# Shaping a minibinder against a bacterial DUF86 protein

The starting design is a 64-residue minibinder with three helices, set against a largely helical surface of a bacterial DUF86 domain-containing protein. The structures and binding effects described here may be plausible, but all are computed and none is measured.

Target sequence: MSESRIKIEKILQSIEDIEYILDTFNMKLTQAIEDKVVKPAIRMHLVKIAEQFAKLKEENAFKILENFSDQDLRGISAVRNYIAHDYDSVDDHIIEDTIRDDLPRIKHRAEELLKQQF

Starting binder sequence: DDDDDDEDDARDAREFARQYSPDDPAAREFMREIFRYLTLLARRRPLTAYERAVRREARRFLAA

The predicted pose of the binder on its target:
Amino acid sequence: MSESRIKIEKILQSIEDIEYILDTFNMKLTQAIEDKVVKPAIRMHLVKIAEQFAKLKEENAFKILENFSDQDLRGISAVRNYIAHDYDSVDDHIIEDTIRDDLPRIKHRAEELLKQQF
Amino acid sequence: DDDDDDEDDARDAREFARQYSPDDPAAREFMREIFRYLTLLARRRPLTAYERAVRREARRFLAA
Repeated sequence: MSESRIKIEKILQSIEDIEYILDTFNMKLTQAIEDKVVKPAIRMHLVKIAEQFAKLKEENAFKILENFSDQDLRGISAVRNYIAHDYDSVDDHIIEDTIRDDLPRIKHRAEELLKQQF
Repeated sequence: DDDDDDEDDARDAREFARQYSPDDPAAREFMREIFRYLTLLARRRPLTAYERAVRREARRFLAA
């Protein structure tokens, strides 16, 4: 039992939920981030992912956090701030880049952590 | 004492909603859209504890 483990599980689940949304609605990412129905769902999960990383930082869980690149952690933090301030934007390259590039790396690292360190 | 996932999820949902002001029209639209999405999703499969908690918080947010 570990509180850090729980946060990593929540991160992984939210990434998988984004994947589920894309598969279930049969949308390309560029469509999904602008779609009236799924856009808020994707943003909800990105905010949740960022919140779990913020909690890990507040806990000084550096041994856990070192498993993730600084670039990826900064990217997810930036996207959370973007969502909080620019919800109405129709051109969301930051969100697209995070999902396409950062989340697959984060997912892989989270899966390895759960397998090996917990 | 070891299965706090529902309360933990409820806390996460409250923290999510607290990031936004009920007086902000953009935040209200975001919460409305989330509520709509989760309601549609519930027709496809049972919502998870977190999804149920977020839908409750979005409803509460909009009623404010």

On the binder's first helix, Asp8, Asp12 and Glu15 form salt bridges in the area of target Lys10 and Lys55. Binder Phe16 rests on target Val47, and binder Gln19 hydrogen-bonds to target Glu51 and Arg80. In the following loop, binder Tyr20 touches target Ala84.

The second helix lays Phe30, Glu33, Ile34, Tyr37 and Arg44 along a stretch of the target that includes Phe25, Pro40, Ala41, Met44 and Tyr87. On the third, binder Tyr50 leans on target Lys48, while binder Glu51 sits near the like-charged target Asp17.

Every swap is in the binder. Each variant is built on and compared with the baseline, the best design so far.

## Ala26→Gly and Tyr37→Phe

Is the Ala26→Gly, Tyr37→Phe variant predicted to hold onto the target as well as before?

Yes, and even better. Binder position 26 only grazes target Tyr87 either way. Where binder Tyr37 touched target Ala41, Phe37 nestles among target Ile21, Phe25, Val37 and Ala41. Binder Leu40 also gains target Phe25, and binder Arg45 gains target Tyr20. Shedding a hydroxyl probably suits this greasy patch, although neither swap is tested alone. Both enter the baseline.

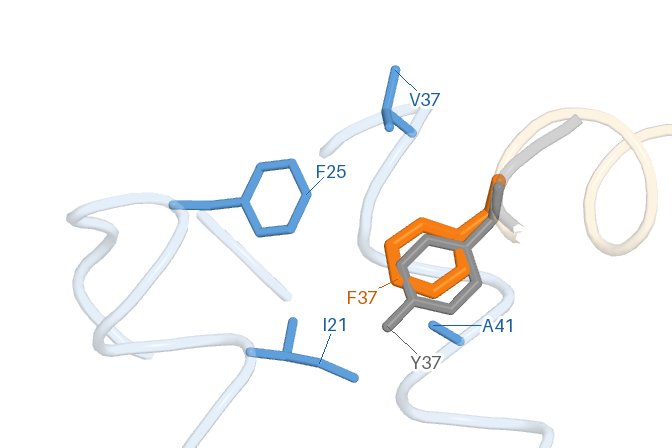
Tyr37→Phe beside target Ile21, Phe25, Val37 and Ala41, with the old side chain gray, the new one orange and target residues blue. Here and below, any dashes link polar atoms that lie close in one sampled model; a bond that most other predictions lack is treated as absent in the text.

## Phe30→Ile and Glu33→Asp

Is predicted binding gained or reduced with Phe30→Ile and Glu33→Asp?

Greatly reduced. Binder Phe30 spans target Pro40, Arg43, Ile83 and Tyr87, whereas Ile30 keeps only Pro40 and Tyr87. Binder Asp33 touches target Lys36, giving up glutamate's contact with Pro40 and hydrogen bond to Tyr87. The first helix's salt bridges also rearrange. Both replacements may lack reach, and the baseline stands.

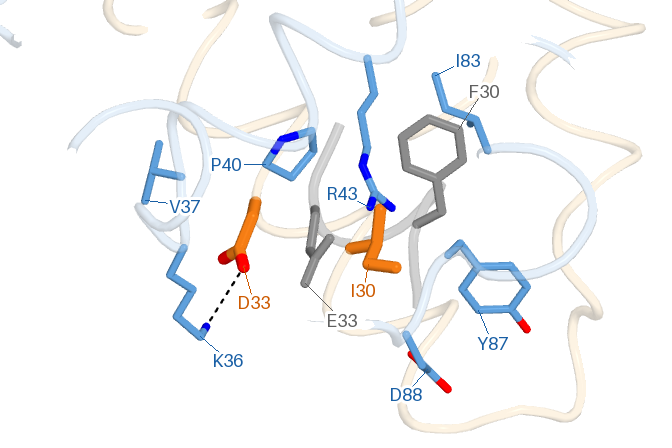
Phe30→Ile and Glu33→Asp with target Lys36, Pro40, Arg43, Ile83 and Tyr87.

## Asp12→Phe and Leu40→Tyr

Do Asp12→Phe and Leu40→Tyr leave modelled binding better or worse than the baseline?

Far worse, with no dependable placement on the target. Binder Asp12 pairs with target Lys10 and Lys55, which an uncharged ring cannot do. Tyrosine may also be too bulky where binder Leu40 meets target Phe25. Either swap could be responsible.

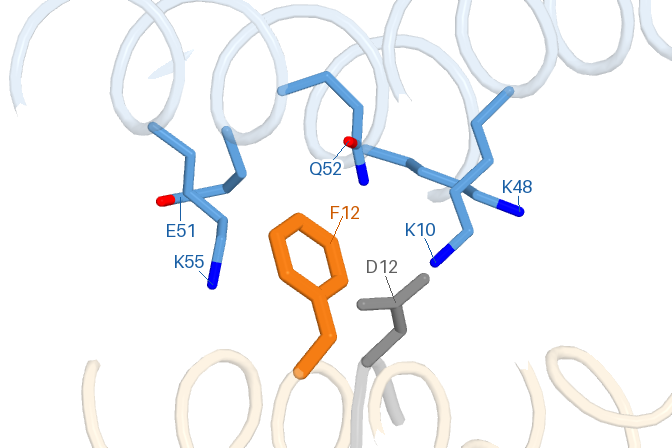
Asp12→Phe near target Lys10, Lys48 and Lys55.

## Phe16→Met and Ile34→Val

Do Phe16→Met and Ile34→Val leave predicted binding unchanged?

No, it drops sharply. Binder Phe16 lies against target Met44 and Val47, but Met16 merely brushes Val47 and target Glu51. Binder position 34 trades target Met44 for Pro40. Both positions thus let go of Met44, suggesting that covering this nonpolar side chain matters.

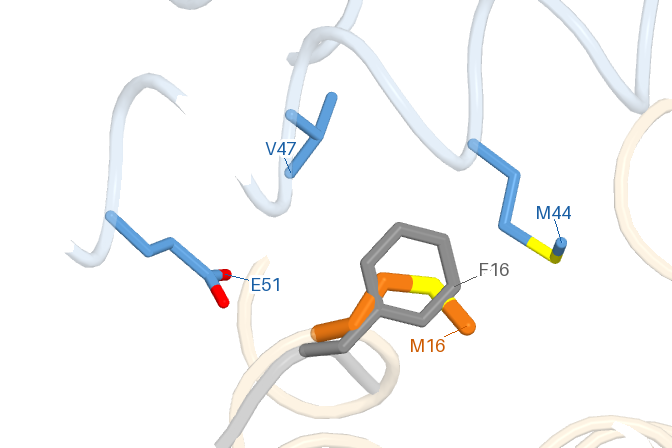
Phe16→Met with target Met44, Val47 and Glu51.

## Arg44→Asn

Is the Arg44→Asn variant expected to grip the target as well as the baseline does?

No, it holds on much less well. Binder Arg44 stretches across target Thr24 and Phe25, while Asn44 only skims target Tyr20 and Thr24. New contacts from binder Ile34 to target Pro40 and binder Leu41 to target Tyr20 do not compensate. Arginine's length seems useful as a packing surface.

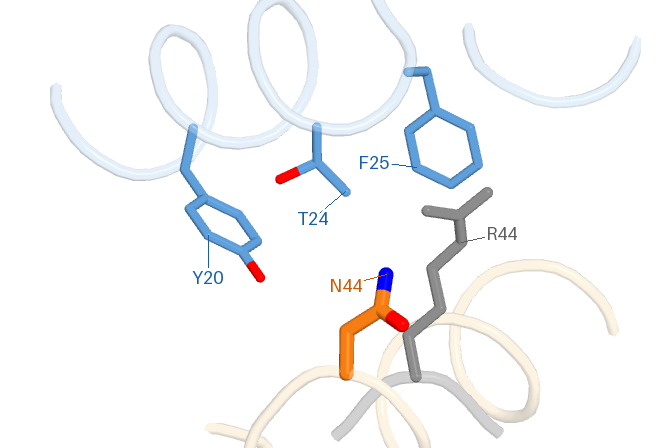
Arg44→Asn beside target Tyr20, Thr24 and Phe25.

## Glu33→Tyr

Is computed binding gained or reduced with Glu33→Tyr?

Reduced, by a wide margin, and the binder's position becomes uncertain. Binder Glu33 rests on target Pro40 and hydrogen-bonds to target Tyr87. Tyrosine can form hydrogen bonds too, but its stiff ring probably cannot reproduce that arrangement.

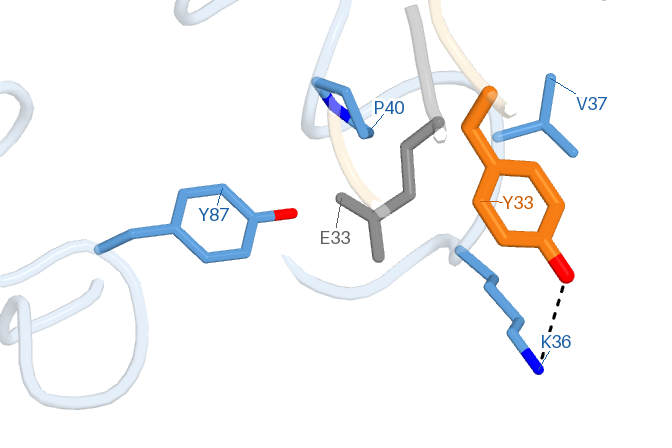
Glu33→Tyr near target Lys36, Val37, Pro40 and Tyr87.

## Glu33→Leu

Does Glu33→Leu leave the binder predicted to bind better or worse?

Much worse. Binder Leu33 still touches target Pro40 but has no polar tip for target Tyr87, and binder Leu40 loses target Phe25. Packing alone appears insufficient at position 33, which points to the value of the hydrogen bond.

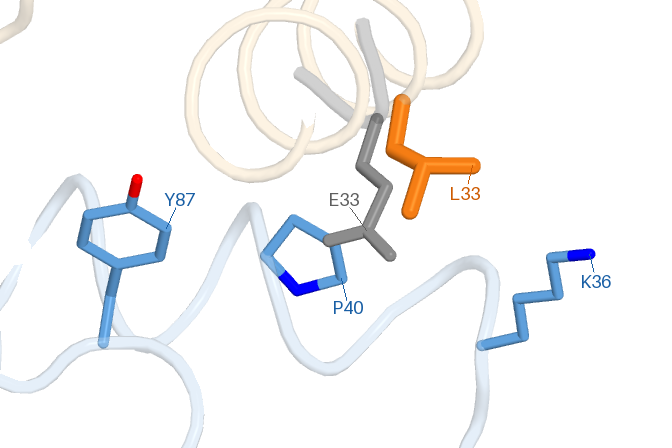
Glu33→Leu with target Lys36, Pro40 and Tyr87.

## Phe30→Glu and Tyr50→Leu

Does modelled binding stay the same with Phe30→Glu and Tyr50→Leu?

No, it falls steeply, and no reliable complex emerges. The first swap puts a charge where binder Phe30 covers target Pro40, Ile83 and their neighbours. The second removes the binder ring resting on target Lys48. Burying a carboxylate is likely costly, but the effects cannot be separated here.

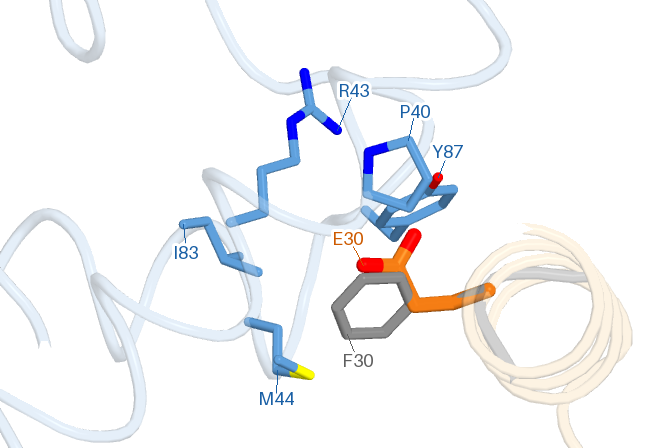
Phe30→Glu, with the variant laid onto the earlier design's pose, near target Pro40, Arg43, Ile83 and Tyr87.

## Phe16→Val and Phe37→Arg

Is the Phe16→Val, Phe37→Arg variant predicted to keep the baseline's hold?

No, it holds on far less well and has no trustworthy docked position. Valine offers less surface than binder Phe16 for target Met44 and Val47. Arginine brings charge to binder Phe37's nonpolar site by target Ile21 and Phe25. Either change could plausibly undermine the interface.

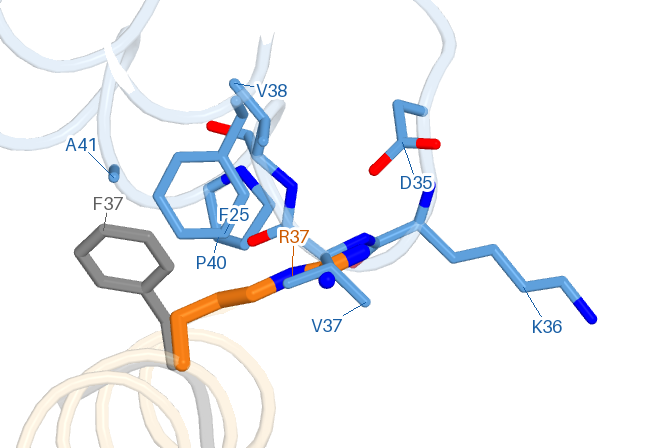
Phe37→Arg, with the variant superimposed on the earlier design's pose, near target Phe25, Val37 and Ala41.

## Arg44→Glu

Is binding expected to be gained or reduced with Arg44→Glu?

Heavily reduced. Binder Glu44 keeps target Thr24 but misses Phe25, and binder Leu40 loses Phe25 as well. Since neutral asparagine also fares badly here, charge reversal is unlikely to be the whole story. Neither shorter side chain reaches the target's ring.

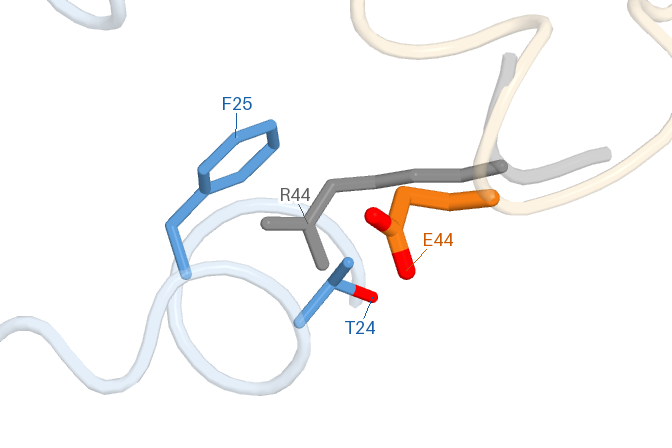
Arg44→Glu beside target Thr24 and Phe25.

## Leu40→Phe

Is modelled binding better or worse with Leu40→Phe?

Far worse, and the binder cannot be placed with confidence. Binder Leu40 sits against target Phe25, where a second ring might seem a natural partner. Yet both variants with an aromatic residue here fare poorly, this one with no other change, suggesting that the space suits leucine's smaller, branched shape.

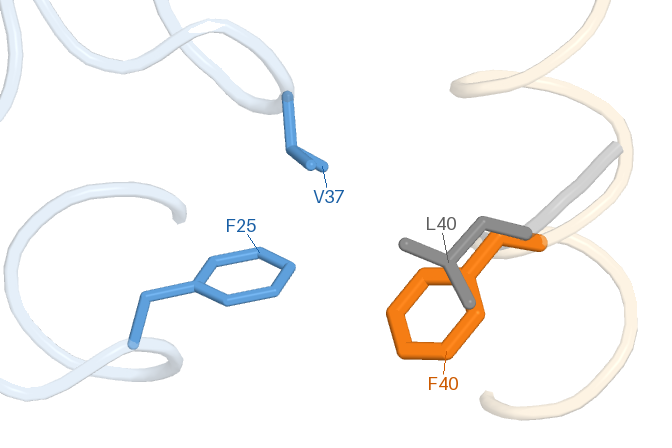
Leu40→Phe near target Phe25 and Val37.

## Phe30→Trp and Glu33→Phe

Do Phe30→Trp and Glu33→Phe leave computed binding as it is?

No, it goes down a long way, leaving no credible binding arrangement. Binder Phe30 and Glu33 both meet target Pro40 and Tyr87, so enlarging both may crowd the site. Phe33 also cannot make glutamate's hydrogen bond. Tryptophan's own effect remains unknown.

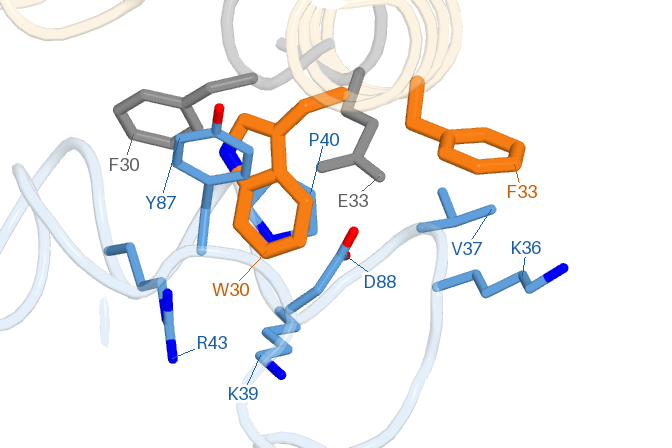
Phe30→Trp and Glu33→Phe with target Lys36, Pro40, Arg43 and Tyr87.

## Phe30→Arg

Does the Phe30→Arg variant hold on as well as before in the prediction?

No, much less well. Binder Arg30 keeps target Tyr87 and forms a salt bridge with target Asp88, but abandons target Pro40, Arg43 and Ile83. The binder shifts, its first helix's salt bridges reshuffle, and binder Gln19 loses its hydrogen bond to target Glu51. The new charge pair appears a poor exchange for the ring's broad packing.

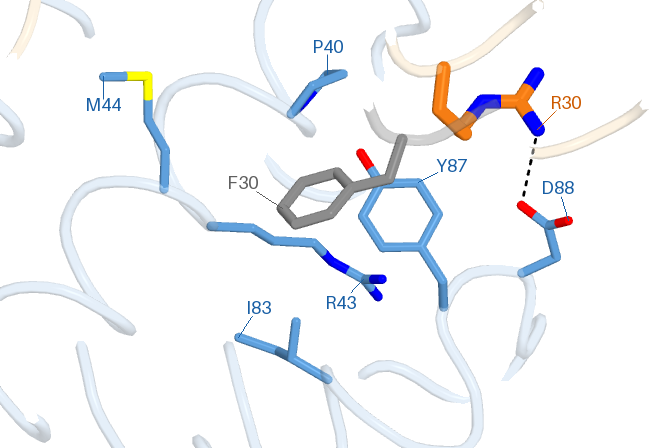
Phe30→Arg with target Pro40, Arg43, Ile83, Tyr87 and Asp88.

## Glu33→His and Arg44→Glu

Is predicted binding gained or reduced with Glu33→His and Arg44→Glu?

Strongly reduced. Binder His33 touches target Lys36 and Pro40 without bonding to Tyr87, and binder Glu44 finds no lasting partner. Binder Leu38 takes over target Met44 from binder Ile34, and binder Leu40 loses target Phe25. Arg44→Glu is already damaging alone, so histidine's share is unclear.

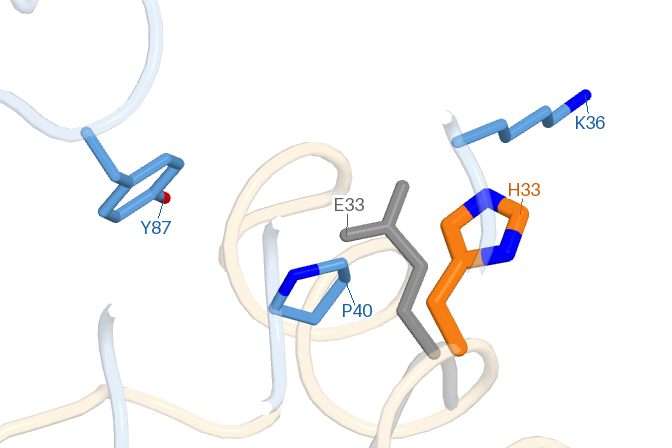
Glu33→His beside target Lys36, Pro40 and Tyr87.

## Gln19→Asn

Does Gln19→Asn leave the binder expected to bind better or worse than the baseline?

Better. Binder Asn19 keeps glutamine's hydrogen bonds to target Glu51 and Arg80. Binder Ile34 gains target Pro40, although binder Glu15 moves near the like-charged target Glu51. These contacts do not clearly explain the gain; perhaps a shorter amide gives up less freedom in making the same bonds. Asn19 joins the baseline.

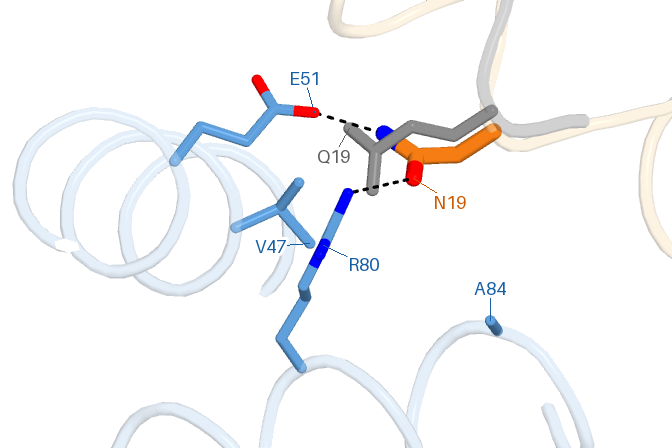
Gln19→Asn with target Val47, Glu51, Arg80 and Ala84.

## Asp8→Arg

Does Asp8→Arg leave predicted binding unchanged?

No, it goes down. Binder Asp8 pairs with target Lys10, whereas Arg8 pairs with target Glu3 and lies along target Ile6 and Lys10. Binder Asp9 replaces Asp12 as a partner for that lysine. Despite the added contacts, a positive charge beside Lys10 probably suits the site less well, and Asp8 stays.

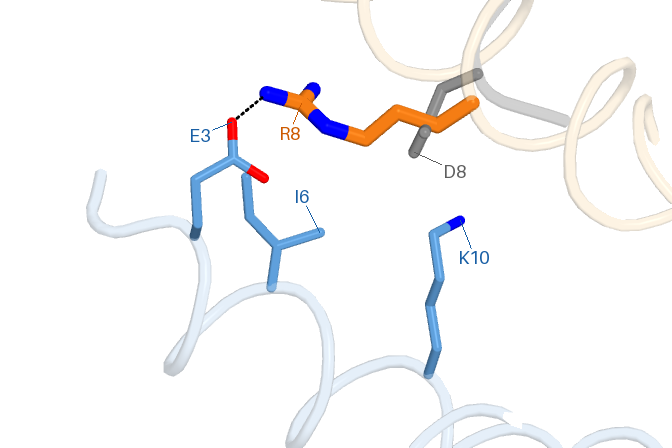
Asp8→Arg beside target Glu3, Ile6 and Lys10.

## Phe16→Glu

Is the Phe16→Glu variant modelled to hold the target as well as before?

No, far less well. Binder Glu16 leaves target Met44 and Val47 to touch target Lys48. The like-charge approach of binder Glu15 to target Glu51 disappears, but this does not rescue the variant. Together with the methionine and valine variants, this suggests that the site needs a broad nonpolar face.

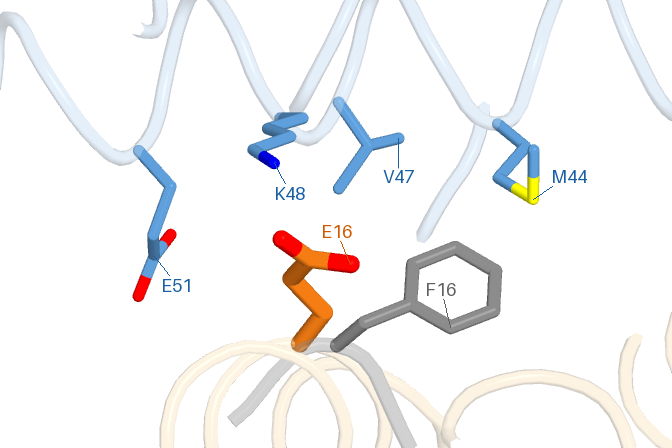
Phe16→Glu with target Met44, Val47, Lys48 and Glu51.

## Tyr20→Phe and Ile34→Phe

Is computed binding gained or reduced with Tyr20→Phe and Ile34→Phe?

Sharply reduced. Binder Tyr20 rests on target Ala84, while Phe20 only grazes Ile83 and Ala84. Binder Phe34 adds target Ala41 to isoleucine's contacts with Pro40 and Met44, but binder Phe30 loses target Arg43. The larger side chain may prop the surfaces apart, though this pair alone cannot show it. The baseline keeps neither swap.

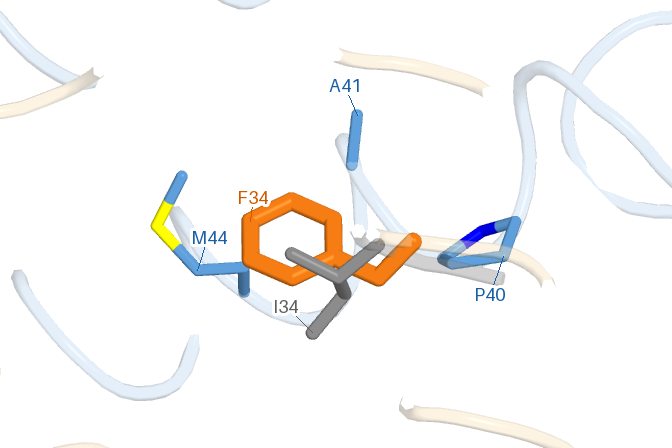
Ile34→Phe with target Pro40, Ala41 and Met44.

## Tyr20→Phe

Does Tyr20→Phe on its own leave predicted binding better or worse?

Better. Binder Phe20 now settles on target Ile83 as well as Ala84, though binder Ile34 loses target Pro40. Removing the hydroxyl probably lets the ring fit these nonpolar residues more closely. The result also implicates Ile34→Phe in the preceding variant's decline. Phe20 is carried forward.

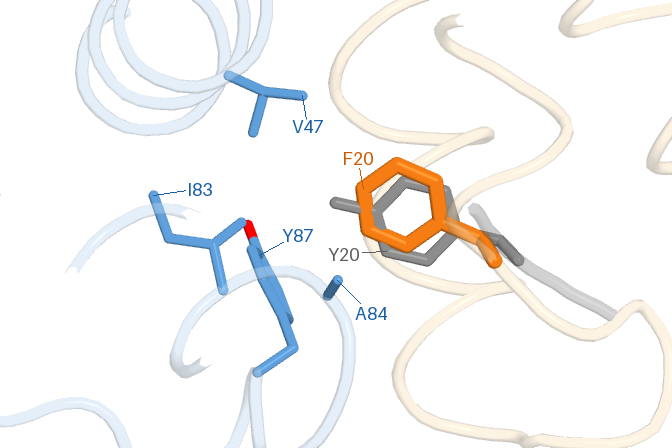
Tyr20→Phe near target Val47, Ile83, Ala84 and Tyr87.

## The resulting design

The best design overall carries Gln19→Asn, Tyr20→Phe, Ala26→Gly and Tyr37→Phe. It is predicted to bind far better than the starting design, with a confidently modelled interface.

Final binder sequence: DDDDDDEDDARDAREFARNFSPDDPGAREFMREIFRFLTLLARRRPLTAYERAVRREARRFLAA

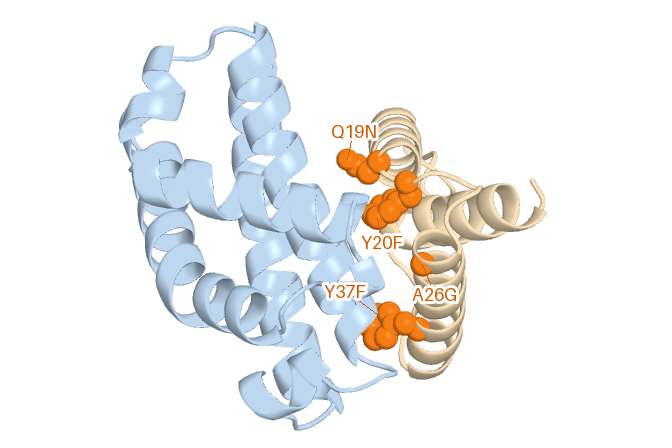
The whole final complex, with the target pale blue, the binder pale orange and side chains that differ from the start as orange spheres.

## What this target wants from a binder

The predictions favor phenylalanine on the target's nonpolar patches: binder Phe16 on Met44 and Val47, Phe20 on Ile83 and Ala84, and Phe30 across Pro40, Arg43, Ile83 and Tyr87. Binder Phe37 covers target Ile21, Phe25, Val37 and Ala41, though its support comes only from paired swaps. Between the rings, medium aliphatic side chains are preferred, with binder Ile34 on target Met44 and binder Leu40 on target Phe25.

At polar positions, reach seems as important as charge. The predictions favor binder Asn19 for target Glu51 and Arg80, and binder Glu33 for the hydrogen bond to target Tyr87. Binder Arg44 supplies the length to cover target Thr24 and Phe25, and in the final model it bonds to Thr24's backbone. Acidic binder residues at 8, 12 and 15 complement target Lys10 and Lys55, although only position 8 is tested alone.

The predictions argue against charges at binder positions 16 and 30, rings at 33, 34 and 40, shorter side chains at 44, and a positive charge at 8. An extra contact or salt bridge is not favored when it displaces the packing and hydrogen bonds already in place.